# Side-chain edits in a minibinder against collagen α1(V)

The target was the laminin G-like domain of the rat collagen alpha-1(V) chain.

Target sequence: DVAYRVSKDAQLSMPTKQLYPESDFPEDFSILTTVKAKKGSQAFLVSVYNEQGIQQLGLELGRSPVFLYEDHTGKPGPEEYPLFPGINLSDGKWHRIAISVYKKNVTLILDCKKKITKFLNRGDHPIIDVNGIIMFGSRILDDEIFEGDIQQLLFVSDHRAAYDYCEHYSPDC

Starting binder sequence: MEFDIFFSPDFIFIVLIDDDGNAALARKPRLDLGRLDLSKPIAREPGEIEAILREAEEYVDPRTESVRRAREYLERAR

Here is the predicted structure of the unmutated complex.
Amino acid sequence: DVAYRVSKDAQLSMPTKQLYPESDFPEDFSILTTVKAKKGSQAFLVSVYNEQGIQQLGLELGRSPVFLYEDHTGKPGPEEYPLFPGINLSDGKWHRIAISVYKKNVTLILDCKKKITKFLNRGDHPIIDVNGIIMFGSRILDDEIFEGDIQQLLFVSDHRAAYDYCEHYSPDC
Amino acid sequence: MEFDIFFSPDFIFIVLIDDDGNAALARKPRLDLGRLDLSKPIAREPGEIEAILREAEEYVDPRTESVRRAREYLERAR
């Protein structure tokens, strides 16, 4: 009777600096994840906060996932966060989800096949602060906690890694 | 630089690979009803890394890129 469900009082967090001890957060990168979200849920899988407690990065899974990204100048603002309408990632099934961030584009790659690119209205030299915290399966003061199973969550300082998820980073493909 | 996080019923495994291919690993307890403390430093000593990696391989295919790279690092560090 083992459950992977995180209670609302449990937070999986750590200082972001532990993952980037001697480097800055990369301007361009990939997020690769293997996850099964509870059907109908809408919650953040990962959230990165700066030292002042402002969320700068996040991936919200749901019926229309959201890529939350704000650089050090606050760009993009909430009205411009990339959305992926009609890409239901909370259908109760396992998915391999890859995000490629390159210059002013973010590409979502679903199950190593379906690709959708959105404009990411960030600055030319965007900064994500590593002196704050990273949280998994929630965001601060969010009523919705991620429910489901997470097998893998991978960050790579190479935007191209997202395109090789099944070939290079996951042997089950 | 990359980091890879694997979730199992009882533990969270973290694999960190730097730009030179050096590995650091952590195993953190995961409790169904409690707060997980992820603040402990990530292990960087080869013996500690190997112990954590052996446990992680019970839940993760050893062909996974981050695991394979951690194994390559351990071979270099011998």
């Amino acid at each position: 009777d083992v459950a992977y469900r995180v209670s609302k009082d449990a937070q999986l967090s750590m200082p972001t600096k532990q993952l980037y001890p001697e480097s800055d957060f990369p301007e361009d990168f990939s997020i690769l994840t293997t996850v099964k979200a509870k059907k109908g849920s809408q919650a953040f899988l990962v959230s990165v906060y700066n030292e002042q407690g402002i969320q700068q990065l996040g991936l919200e899974l749901g019926r229309s996932p959201v890529f939350l990204y704000e650089d050090h100048t606050g760009k993009p603002g909430p009205e411009e966060y990339p959305l992926f309408p009609g890409i239901n990632l909370s259908d109760g099934k396992w998915h391999r989800i890859a995000i490629s961030v390159y210059k002013k584009n973010v590409t979502l790659i679903l199950d190593c096949k379906k690709k959708i690119t959105k404009f990411l209205n960030r600055g030319d030299h965007p900064i994500i602060d590593v002196n704050g915290i990273i949280m998994f399966g929630s965001r601060i003061l969010d009523d919705e906690i991620f429910e489901g199973d997470i097998q893998q969550l991978l960050f790579v300082s190479d935007h191209r890694a997202a395109y090789d998820y099944c070939e290079h980073y996951s042997p089950d493909c | 630089m990359e980091f890879d996080i694997f979730f199992s019923p009882d533990f969270i495994f973290i694999v960190l690979i730097d730009d030179d291919g050096n590995a650091a690993l952590a195993r953190k307890p995961r409790l169904d009803l409690g707060r997980l403390d992820l603040s402990k430093p990530i292990a960087r000593e080869p013996g500690e890394i190997e112990a954590i990696l052996r446990e992680a391989e019970e839940y993760v295919d050893p062909r996974t890129e981050s695991v394979r790279r951690a194994r390559e690092y351990l071979e270099r560090a011998r």

All structures and outcomes were computed rather than measured, with each effect judged by comparing predicted interfaces.

## 1. Aspartate 32 to tyrosine

Changing D to Y at binder position 32 left predicted affinity level with the starting design, which remained the reference, meaning the best design so far. The aspartate had no stable partner, and the tyrosine only grazed target D9 and Q11. Contacts gained elsewhere, with target S13 and Y4, brought no net benefit.

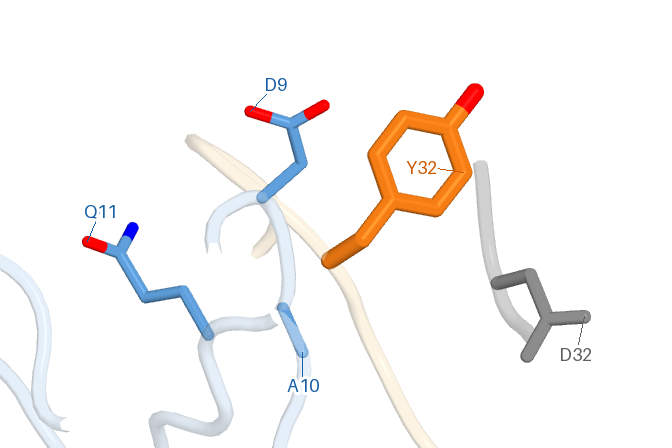
D to Y at position 32, with the old binder overlaid on the new pose, the old side chain gray, the new one orange and target D9, A10 and Q11 blue. The close-ups each come from a single predicted structure, whose polar contacts are dashed; the text follows the consensus of the predictions, so the two can differ.

## 2. Phenylalanine 3 to tyrosine

The edit F to Y at position 3 was predicted to be harmful. In the binder's first strand, the phenylalanine lay against target L19, Y20 and F155 and shared a backbone hydrogen bond with F155. This largely nonpolar site may have disfavored a hydroxyl, but the mutant could not be placed reliably enough to tell.

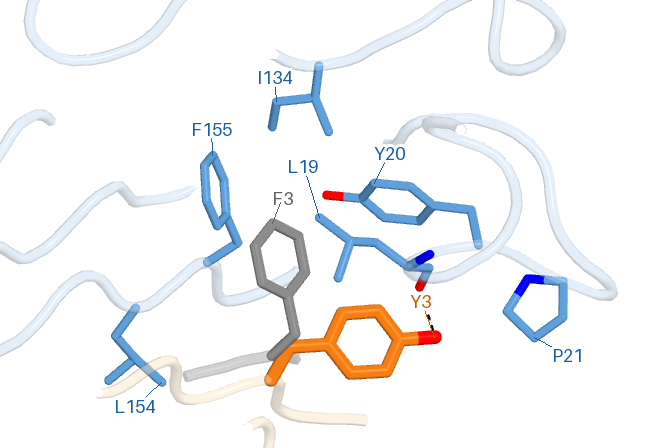
F to Y at position 3, with target L19, Y20 and F155.

## 3. Phenylalanine 7 to tyrosine

Further along that strand, F to Y at position 7 was predicted to be harmless, though it was not retained. Both rings met target I150, and the tyrosine also reached target A10. Contacts elsewhere were both gained and lost, and may have balanced out.

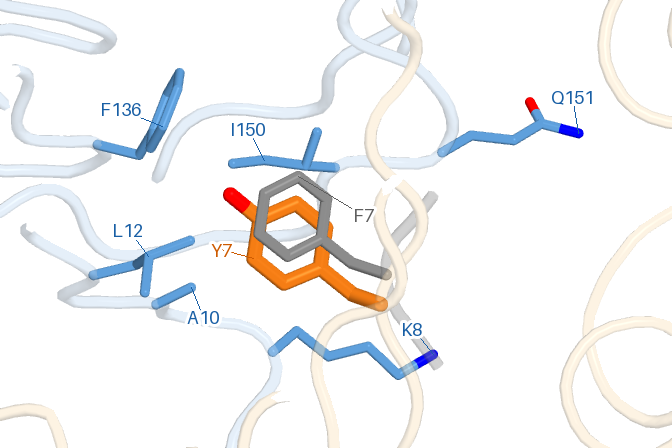
F to Y at position 7, near target A10, L12 and I150.

## 4. Serine 8 to leucine

Predicted affinity increased greatly with S to L at position 8, and this mutant became the reference. The first-strand serine had only brushed target Y4, whereas the leucine rested against target V2. Binder F7 and L38 also gained contacts with target L153 and M14, respectively, although binder P9 left target Y4. The larger nonpolar side chain probably helped seat this end of the strand.

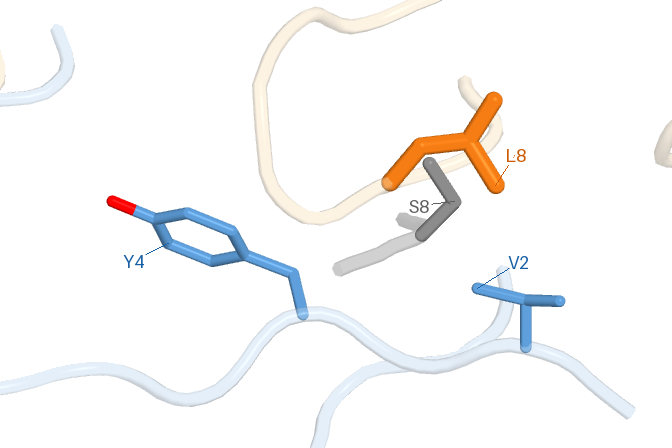
S to L at position 8, beside target V2 and Y4.

## 5. Proline 9 to tryptophan

With P to W at position 9, predicted affinity decreased sharply. In the reference, this loop proline sat against target V2, but the tryptophan merely skimmed target V2 and A3. The edit apparently gave up a compact contact, and perhaps useful loop rigidity, for little return.

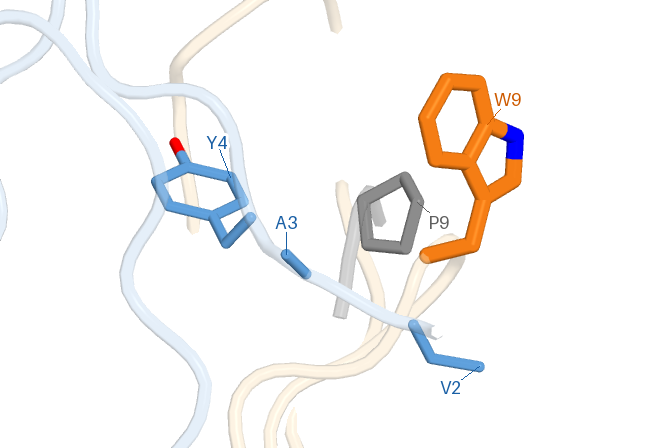
P to W at position 9, with target V2, A3 and Y4.

## 6. Leucine 33 to phenylalanine

The edit L to F at position 33 was predicted to be neutral, so the reference stood. The loop leucine made glancing contact with target D9 and Q11. The ring did likewise and only grazed target A10, suggesting that extra bulk found little surface to cover.

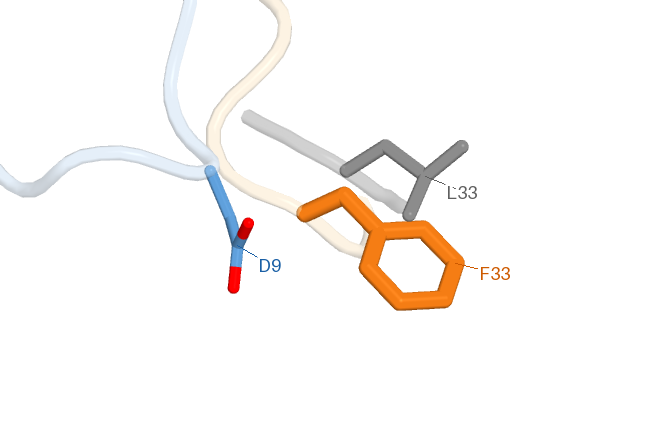
L to F at position 33, near target D9.

## 7. Isoleucine 14 to leucine

Changing I to L at position 14 decreased predicted affinity. From the second strand, the isoleucine reached both target M14 and L19, while the leucine kept only L19. Because these side chains are isomers, the placement of the branch probably mattered more than hydrophobicity alone.

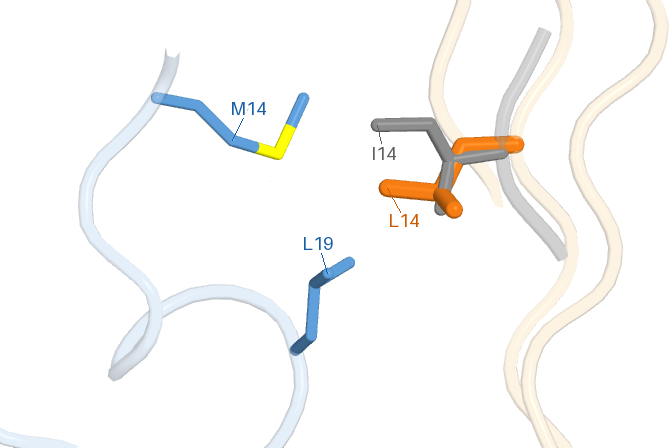
I to L at position 14, facing target M14 and L19.

## 8. Methionine 1 to phenylalanine

At the binder's N-terminus, M to F at position 1 was predicted to be harmful. Both residues contacted target Y20 and hydrogen-bonded through their backbone to target S157. The losses appeared elsewhere, as binder D61 parted from target P171 and binder E65 from target H168. Accommodating a rigid ring may have shifted the binder.

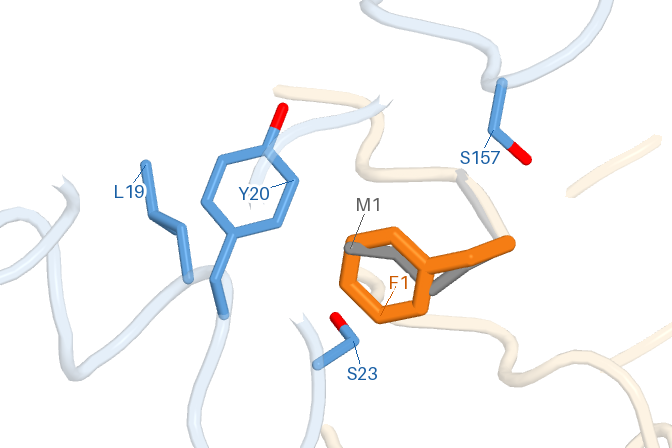
M to F at position 1, with target Y20 and S157.

## 9. Glutamate 65 to alanine

Predicted affinity held steady after E to A at position 65, and the reference was unchanged. In the second helix, the glutamate had touched target H168 and Y169 and hydrogen-bonded to the histidine. Alanine kept only the Y169 contact. That bond seemed dispensable, although a new contact between binder E2 and target L154 may have compensated.

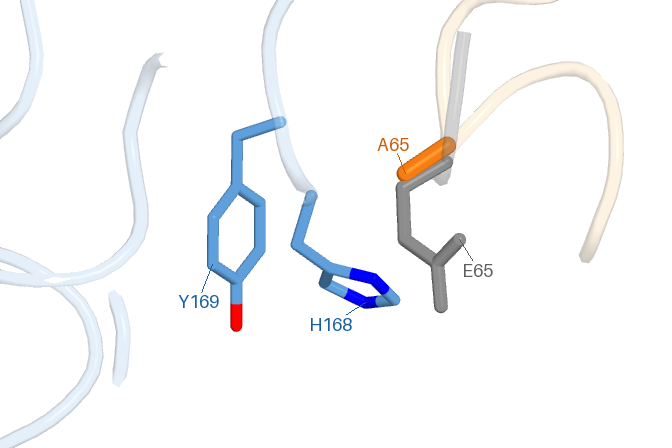
E to A at position 65, beside target H168 and Y169.

## 10. Aspartate 4 to phenylalanine

The edit D to F at position 4 was predicted to be very harmful. The first-strand aspartate lay against target Q152 and L154 and hydrogen-bonded to Q152. Phenylalanine kept L154 and reached target Y169 but lost the glutamine, while binder M1 lost its backbone pairing with target S157. Added nonpolar surface apparently could not replace a well-placed polar interaction.

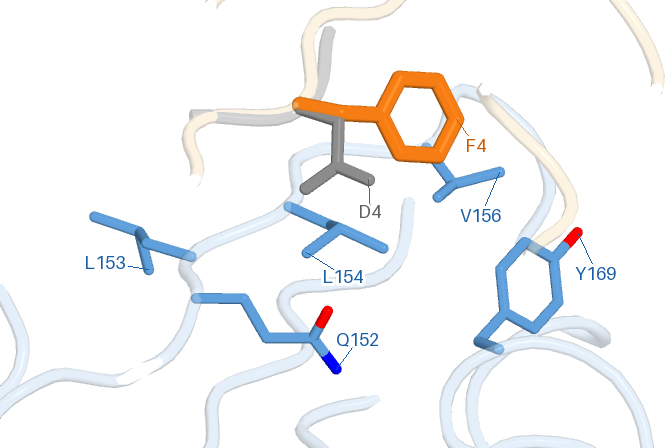
D to F at position 4, with target Q152, L154 and Y169.

## 11. Proline 9 to leucine

A decrease in predicted affinity followed P to L at position 9. The proline's contact with target V2 disappeared, and the leucine found no lasting partner. Binder F7 also lost target Y4. Together with the tryptophan mutant, this suggested that proline's constrained ring suited the loop better than a larger hydrophobic group.

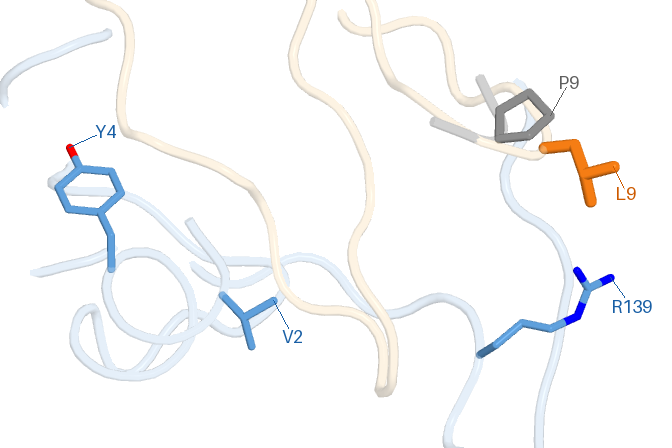
P to L at position 9, near target V2, Y4 and R139.

## 12. Methionine 1 to isoleucine

Changing M to I at position 1 greatly decreased predicted affinity. The contact with target Y20 and the hydrogen bonds to target S157 persisted, so the contacts did not explain the loss. A preference for a flexible, unbranched side chain would fit both edits made here.

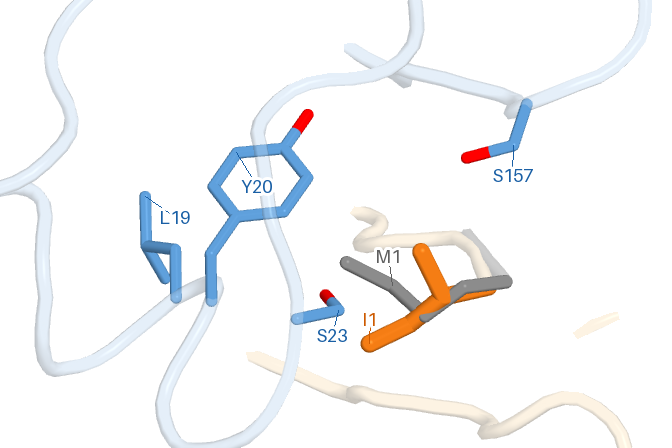
M to I at position 1, with target Y20 and S157.

## 13. Glutamate 2 to leucine

The edit E to L at position 2 was predicted to be helpful, and it joined L8 in a new reference. Both side chains met target V156 from the first strand, but leucine was plausibly a better neighbor for valine than a charged group. Elsewhere, binder V60 and T64 gained contacts with target P171, and binder D61 no longer sat near the like-charged target D172. These changes may have outweighed a lost contact with target M14 and a lost hydrogen bond to target H168.

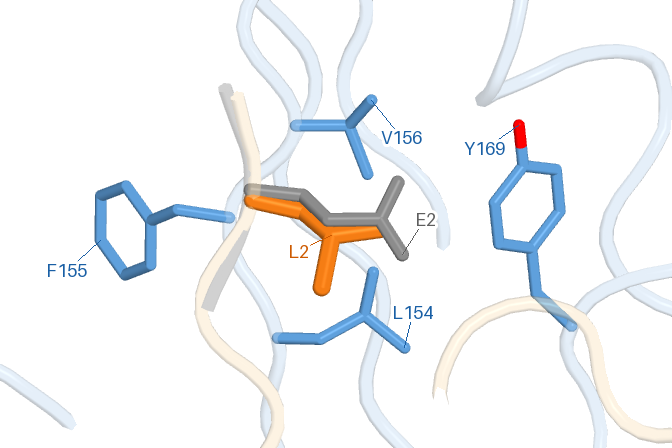
E to L at position 2, beside target L154 and V156.

## 14. Arginine 63 to glutamate

Reversing a charge with R to E at position 63 was predicted to be harmless, but the edit was not carried forward. Either loop residue only brushed target H168 and C173, so charge probably mattered little here. Some contacts shifted at the binder's N-terminus without a net effect.

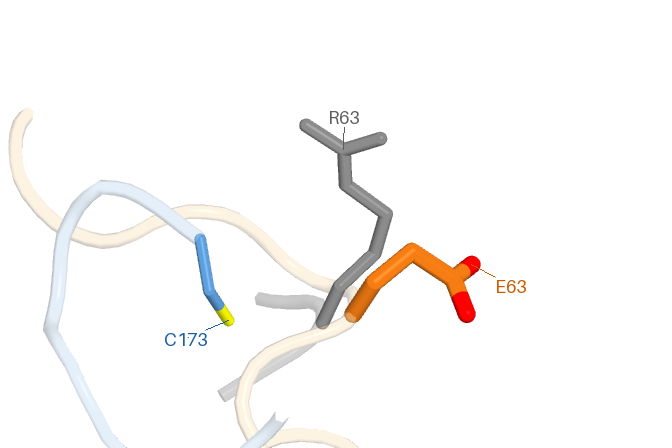
R to E at position 63, near target C173.

## 15. Arginine 30 to isoleucine

Predicted affinity increased with R to I at position 30, making this mutant the reference. In the third strand, the arginine had leaned against target Y4, whereas the isoleucine engaged both target Y4 and L12. Binder F7 gained target L12 and F136, and binder I14 regained target M14. A compact, uncharged side chain may have let this hydrophobic cluster close more tightly.

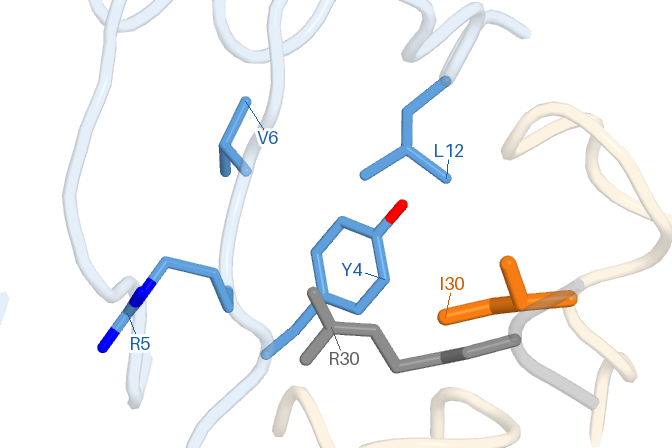
R to I at position 30, facing target Y4 and L12.

## 16. Threonine 64 to valine

Changing T to V at position 64 made no appreciable difference to predicted affinity, and threonine was retained. Both loop residues contacted target Y169 and P171, but valine lacked the threonine's hydrogen bonds to the backbone of target S170 and P171. Other contacts with P171 also lapsed, suggesting that the exact arrangement here mattered little.

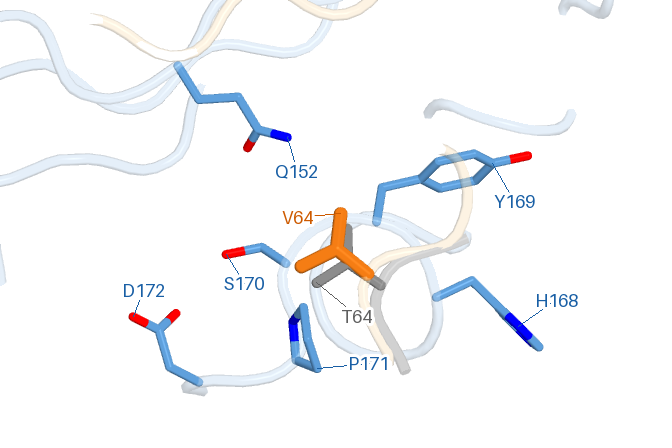
T to V at position 64, with target Y169, S170 and P171.

## 17. Leucine 33 to asparagine

The edit L to N at position 33 was predicted to be neutral and was not kept. Leucine had skimmed target D9, A10 and Q11, while asparagine made no persistent contact. As with phenylalanine, the side chain at this position appeared to contribute little.

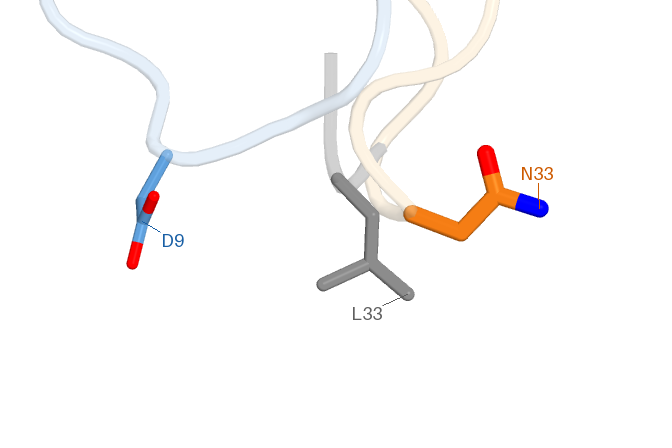
L to N at position 33, near target D9.

## The best design and what the predictions favored

The best design combined S to L at position 8, E to L at position 2 and R to I at position 30. Its predicted affinity was far higher than that of the starting design, and its interface was modelled with confidence.

Final binder sequence: MLFDIFFLPDFIFIVLIDDDGNAALARKPILDLGRLDLSKPIAREPGEIEAILREAEEYVDPRTESVRRAREYLERAR

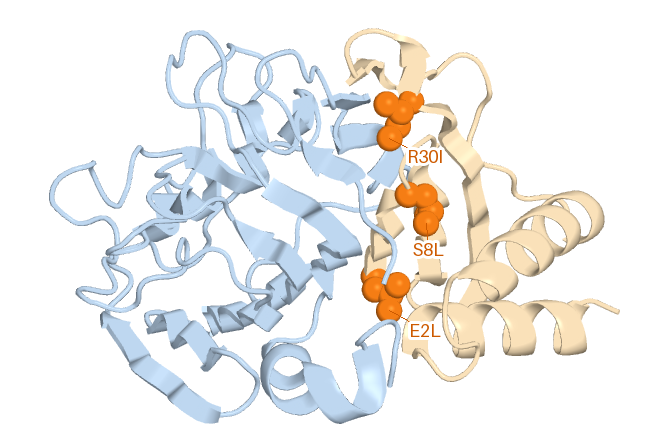
The final complex, with the target pale blue, the binder pale orange and side chains that differ from the start as orange spheres.

The predictions favored a binder whose N-terminus and first strand paired with the target backbone, through hydrogen bonds from positions 1, 3, 5 and 7 to target S157, F155, L153 and Q151. Around this pairing they favored aliphatic side chains: leucine at 2 against target L154 and V156, leucine at 8 against target V2, isoleucine at 14 against target M14 and L19, and isoleucine at 30 against target Y4 and L12. Methionine at 1, phenylalanine at 3 and proline at 9 outperformed their tested replacements, as did aspartate at 4, the polar partner of target Q152. Position 7 accepted either aromatic ring tried, and positions 32, 33 and 63 to 65 tolerated their edits.

Hydrophobicity was therefore predicted to help only at particular sites and in particular shapes. The predictions argued against aromatic or β-branched residues at binder position 1, a ring hydroxyl at 3, a nonpolar ring at 4, bulky replacements for proline at 9 and a shifted branch at 14.